Shaping a minibinder against a PadR-like transcriptional regulator

The binder covers a surface made of helices and neighboring loops, where small and nonpolar side chains lie among acidic ones. This surface belongs to a PadR-like family transcriptional regulator from Halorubraceae, and the sequence used may be one domain of that protein.

Target sequence: MSTSSMENVEEYVDLSGFQRDILWTIFHADDAVHGLAIKEALEENGYQTVHHGRLYSNLDDLVDAGLVEKGTRDGRTNEYTLTDTATTVLADRQSWERGEI

Starting binder, 82 residues: QYFDIVRLPSGRLRAVLGPGHSSEEIRRIPRSRRKKAVFVLEDGRAVKVIADPSFSYEEIIEIAKRALRERGLEVERVIVLQ

The predicted pose of the binder on its target:
């Protein structure tokens, strides 16, 4: 599977700001993350209160969009990672924002 | 998917391809000090490489490309995240 640079840009710009911030939170984690960790990271980085329903609804939308994978390490608590598509999209976006492309 | 490159206390390096869980050695390093890059593979997969700051990016790229090639995975391009 191959995604062009133009398609990656379009996927990113169509996301809400909240969805983008969720992806960046997961991107900067060096491990799979639970929803609570995502909530706490967002609240540490400018969000006042991240309501449970808002967060998990948006995580599910990102899973449906093929940008986030939902799994479990222990069979009990959901954890989240980025798909290969989202990883590439965010890495390219970071380069663009730094003026490198 | 994560690929950790660490320097062990013995001086040996360790390269581990993990399904989404970083190694304990990497977790001990503050996130701001870790060196990171995304390796886009020819088959469309993306591997995030996370390495001990004692490695140069040139070393990280060489180590990761070789380890991936040994697993049958060819790198298309590398995106440095610094």

The structures here are computed rather than measured, so read every effect on binding as a prediction.

At the start, the binder's strands lie against the target helix carrying D84, T87, A91 and D92, while several basic binder residues meet the target's D30 and D31. Each mutant is made from the current lead, meaning the best design so far, and is compared with it.

Q: What does R12A, in the binder's second strand, do?

A: It is predicted to be beneficial. The arginine has no stable partner, whereas the alanine lightly brushes target T81 and L82. The binder shifts, bringing its P9 against target T72 and R73 and its S10 against target E69. Binder Y2 leaves target D30 and D31, and binder H21 no longer rests on target R73. Removing a long side chain may make room for this new seating. The mutant becomes the current lead.

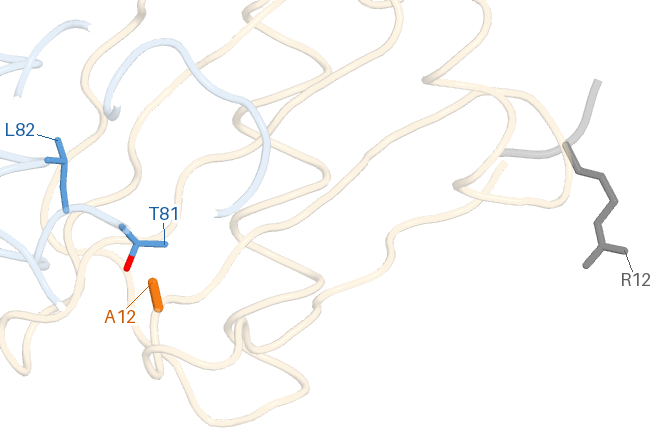
R12A is shown with the old binder laid onto the new pose, the old side chain in gray, the new one in orange and target T81 and L82 in blue. Each close-up shows one of several predicted models, with close polar atoms joined by dashes; a bond that most other predictions lack is treated as absent in the text.

Q: How does glutamine fare at the same position, in A12Q?

A: This mutation is predicted to be deleterious. The light touch on target T81 and L82 disappears, and the binder shifts again. Its Y2 returns to target D30 and D31, while its P9 and S10 give up their new contacts. This partial reversal suggests that a long polar side chain here disfavors the new seating. A12 stays.

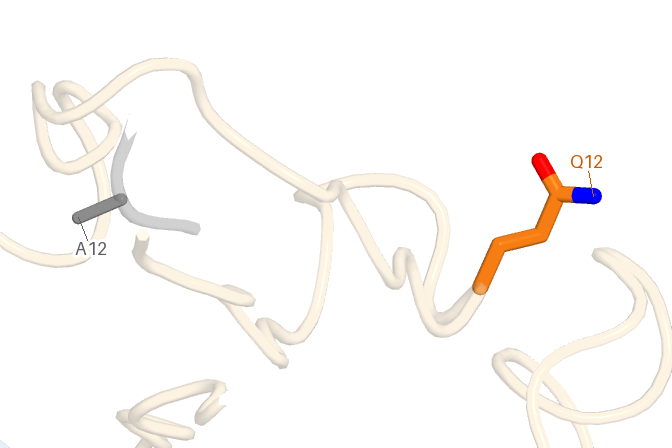
A12Q is shown with the old binder laid onto the new pose and no target residue near enough to draw.

Q: What follows from V40F, in the third strand?

A: The effect is predicted to be strongly deleterious. The valine only grazes target T88, and with phenylalanine the binder cannot be placed reliably. The ring may be too large for the space beside the target helix, so V40 is kept.

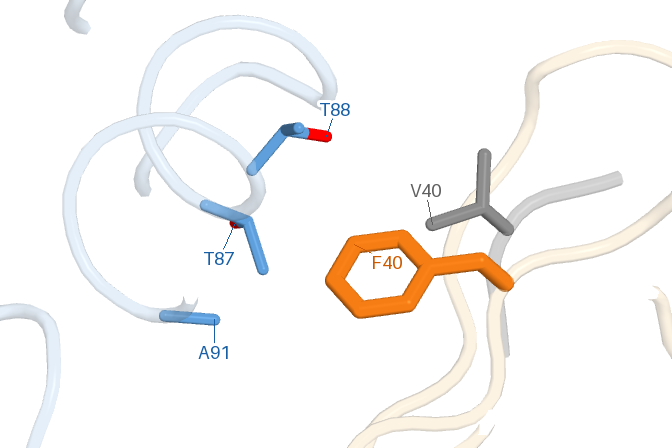
V40F is shown with target T87, T88 and A91.

Q: What about reversing a charge in the second strand, with R14E?

A: The reversal is predicted to be deleterious. The arginine donates a hydrogen bond to the backbone of target D30, while glutamate merely skirts D30 and D31. Binder K48 gains a salt bridge to target D30, but that apparently cannot offset losing the bond and placing an acid beside an acidic loop. The lead retains R14.

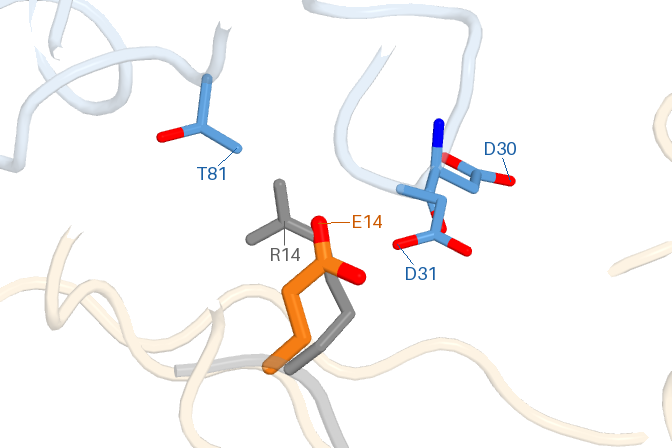
R14E appears beside target D30, D31 and T81.

Q: Does swapping isomers in the first strand, with L8I, matter?

A: Yes, it is predicted to be deleterious. Leucine lightly touches target D31, A32, R73 and T81, whereas isoleucine reaches only T81. Binder P9 loses target T72, and binder K48 trades a hydrogen bond to the target's A29 backbone for a salt bridge to D30. Branching nearer the backbone may disturb the adjoining binder loop. L8 remains.

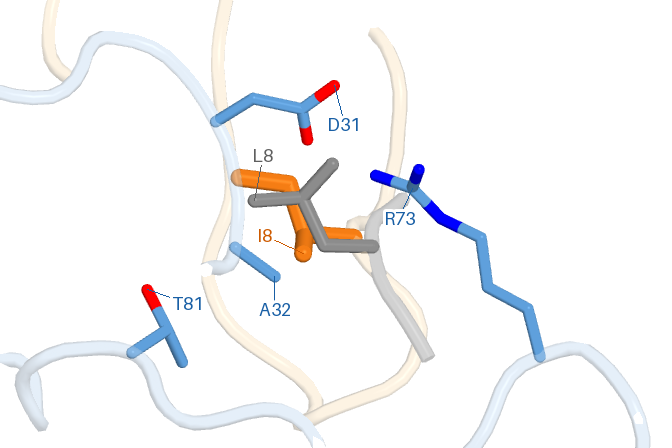
L8I is drawn with target D31, A32, R73 and T81.

Q: How does R77K, in the fifth strand, turn out?

A: Lysine is predicted to be deleterious and is not adopted. Both side chains form a salt bridge with target D92, so the contacts do not explain the difference. Arginine's broader charged group may offer better hydrogen-bonding geometry.

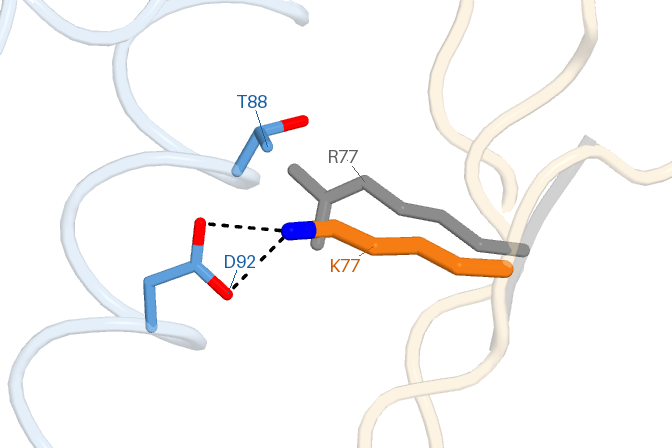
R77K is shown with target T88 and D92.

Q: And an aromatic residue there, in R77Y?

A: This mutation is predicted to be strongly deleterious. The salt bridge to target D92 is gone, and tyrosine makes only glancing contact with target T88 and D92. Since lysine costs less, the positive charge seems to matter most, with arginine's shape adding something further. R77 stays.

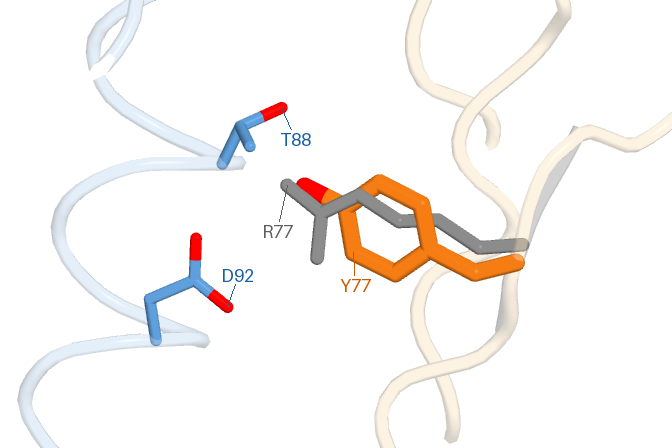
R77Y appears with target T88 and D92.

Q: What happens with A12Y, in the second strand?

A: Tyrosine is predicted to be deleterious. Its ring rests against target T81, which alanine only brushes, so added contact alone does not account for the result. Arginine, glutamine and tyrosine all trail alanine, suggesting that this position suits a small side chain. The lead keeps A12.

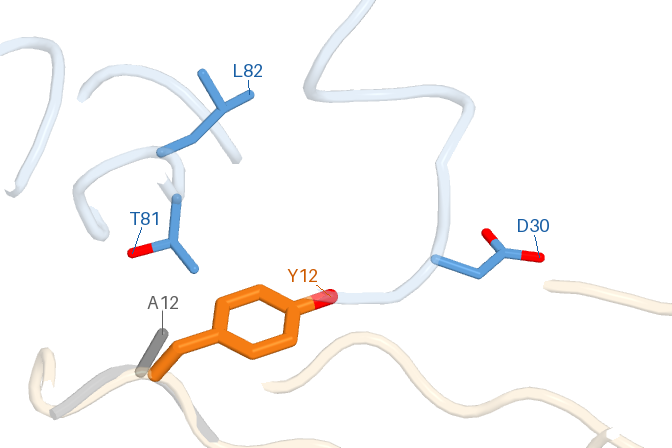
A12Y is drawn with target D30, T81 and L82.

Q: What is the effect of Q82E, at the binder's C-terminus?

A: It is predicted to be deleterious, and Q82 is retained. Either residue hydrogen-bonds to target R98 through its own backbone. An acid near an arginine might seem attractive, but no salt bridge appears, and the unchanged contact leaves the loss unexplained.

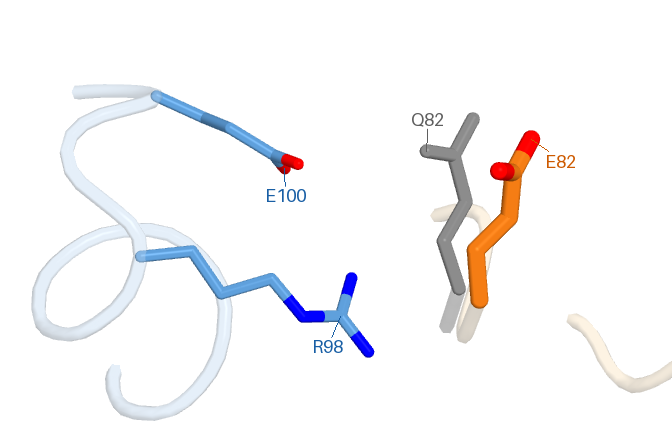
Q82E is shown with target R98 and E100.

Q: How does the binder respond to I79D, in the fifth strand?

A: The change is predicted to be severely deleterious. Isoleucine lies against target A91, while the mutant has no dependable modeled position on the target. Aspartate probably removes a nonpolar contact and brings a negative charge close to target D92. I79 stays.

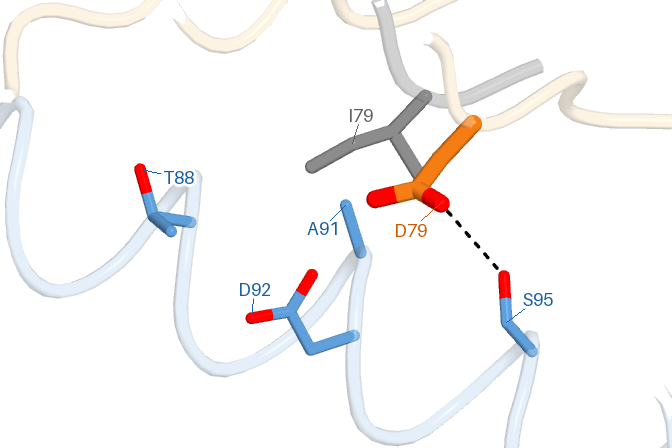
I79D appears with target T88, A91, D92 and S95.

Q: What does L81K do in the binder's terminal loop?

A: Lysine here is predicted to be strongly deleterious. Leucine nestles against target F27 and A91, and without it no convincing complex emerges. These nonpolar partners would offer a charged group little in return for the water it must shed, which may explain the loss. L81 is kept.

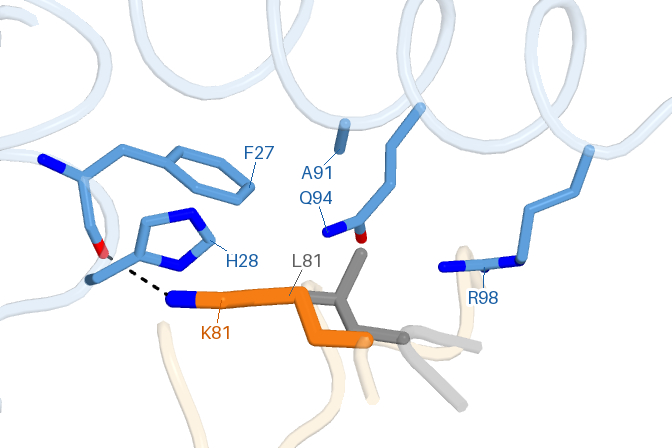
L81K is drawn with target F27, H28, A91, Q94 and R98.

Q: What comes of adding a side chain in the fourth strand, with G44Y?

A: The addition is predicted to be deleterious. Glycine sits just within reach of target D84, whereas tyrosine leans on target S2. Binder K36 gains contact with target D30 and binder K48 forms a salt bridge to it, but K48 loses its bond to the target's A29 backbone, and binder R45 comes off target D84. The new contacts seem to be worth less than those displaced. G44 remains.

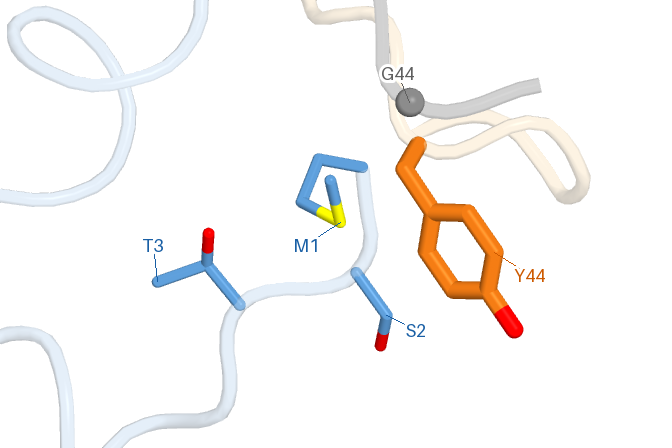
G44Y is shown with target M1, S2 and T3.

Q: How does V38Q, in the third strand, compare with the current lead?

A: It is predicted to be strongly deleterious. Valine fits against target T87 and A91, while the glutamine mutant cannot be positioned with confidence. A longer, polar side chain probably suits this close, largely nonpolar contact poorly. The lead keeps V38.

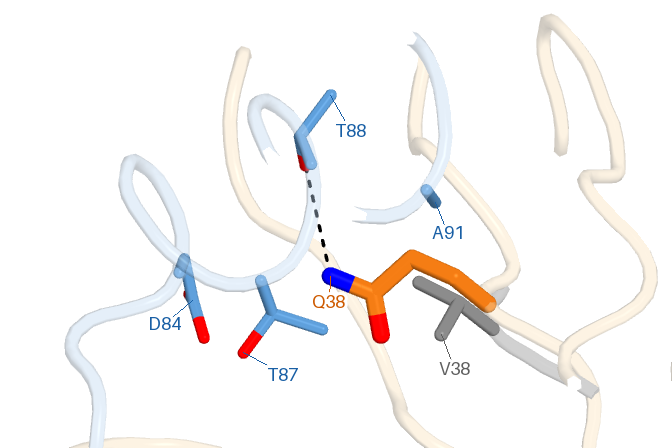
V38Q appears with target D84, T87, T88 and A91.

Q: What about A46Q, in the fourth strand?

A: The outcome is predicted to be severely deleterious. Alanine sits against target D84 and T87, and its backbone hydrogen-bonds to D84. Glutamine leaves the binder's placement uncertain, perhaps because its bulk prevents the close approach that this bond requires. A46 stays.

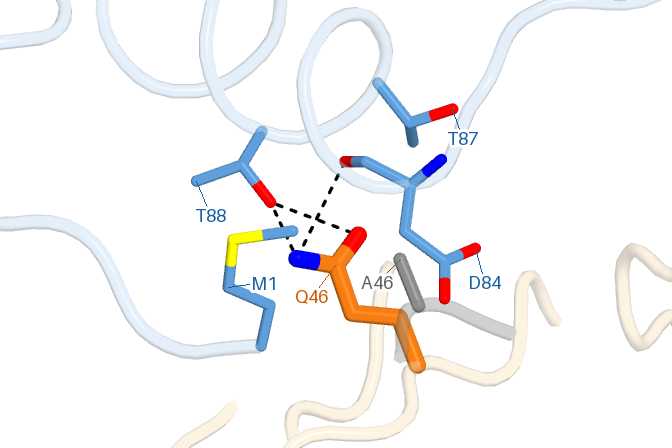
A46Q is drawn with target M1, D84, T87 and T88.

Q: What does a proline do in the fifth strand, in V80P?

A: It is predicted to be beneficial. Valine and proline both just graze target S95, so the contacts offer no explanation. Proline restricts the backbone and might steady the neighboring binder residues I79 and L81. The current lead now carries R12A and V80P.

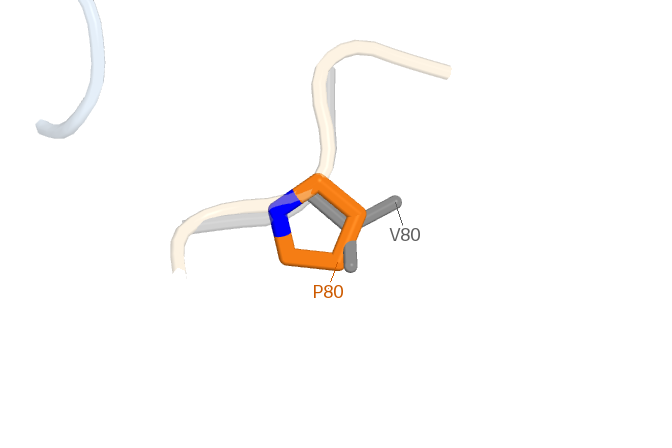
V80P is shown with no target residue close enough to draw.

Q: How does L8M fare in the first strand?

A: Methionine is predicted to be deleterious. It presses against target D31 and A32, which leucine only brushes, but binder A12 loses its contact with target T81. As with isoleucine, a nearby contact suffers, suggesting that leucine's shape best fits this corner. L8 is retained.

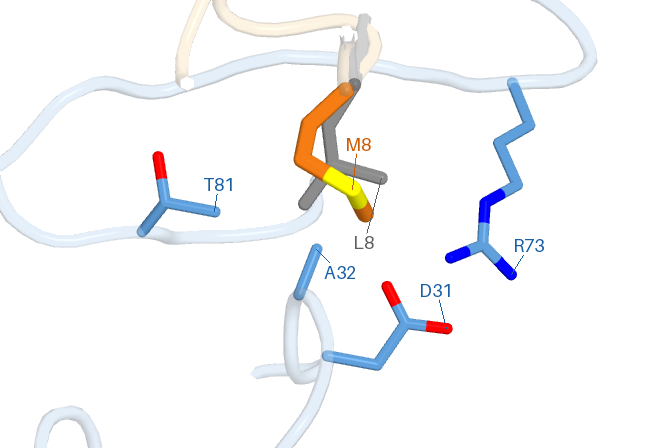
L8M appears with target D31, A32, R73 and T81.

Q: What results from R31V, in a binder loop?

A: This mutation is predicted to be beneficial and is carried forward. Both residues make only slight contact with target D30, so the arginine has no salt bridge there to lose. The contacts do not explain the gain, though valine may favor a useful loop shape.

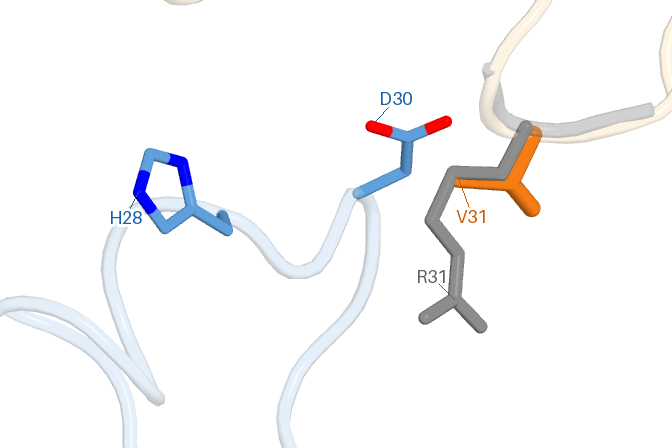
R31V is drawn with target H28 and D30.

The best design overall combines R12A, V80P and R31V, and it is predicted to be far better than the starting binder.

Final sequence: QYFDIVRLPSGALRAVLGPGHSSEEIRRIPVSRRKKAVFVLEDGRAVKVIADPSFSYEEIIEIAKRALRERGLEVERVIPLQ

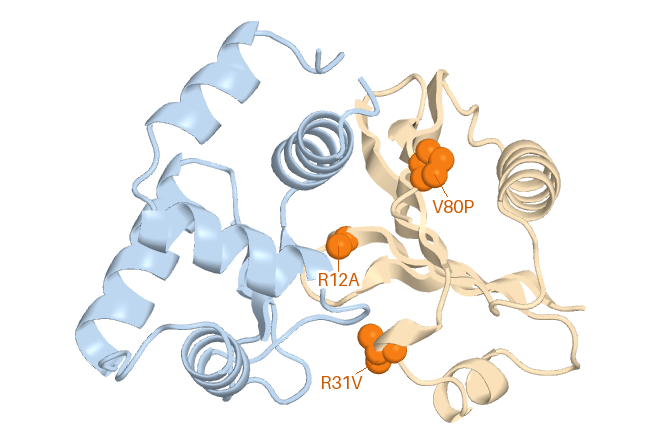
The whole final complex is shown with the target in pale blue, the binder in pale orange and the side chains that differ from the start as orange spheres.

The predictions favor a closely fitted nonpolar center. Binder V38, I79 and L81 gather around target A91, with V38 also reaching T87 and L81 reaching F27. A small residue at binder position 46 appears to let the backbone bond to target D84. Avoid polar or charged replacements in this group, and avoid aromatic bulk at binder positions 40 and 44.

Around that center, the predictions favor basic side chains with definite partners. Binder R77 pairs with target D92 and is preferred over lysine. Binder R34 and K36 form salt bridges with target D30, while binder R14 bonds to the target backbone at D30 and binder K48 does so at F27 and A29. Glutamate is disfavored at binder positions 14 and 82.

At the edge, the predictions favor leucine at binder position 8 and alanine at 12, with binder P9 and S10 settled against the target's E69, G71 to R73, E79 and T81. They also favor proline at binder position 80 and valine at 31, although both scarcely meet the target. Avoid enlarging edge residues merely to add contact, since the predicted gains here come from compact side chains.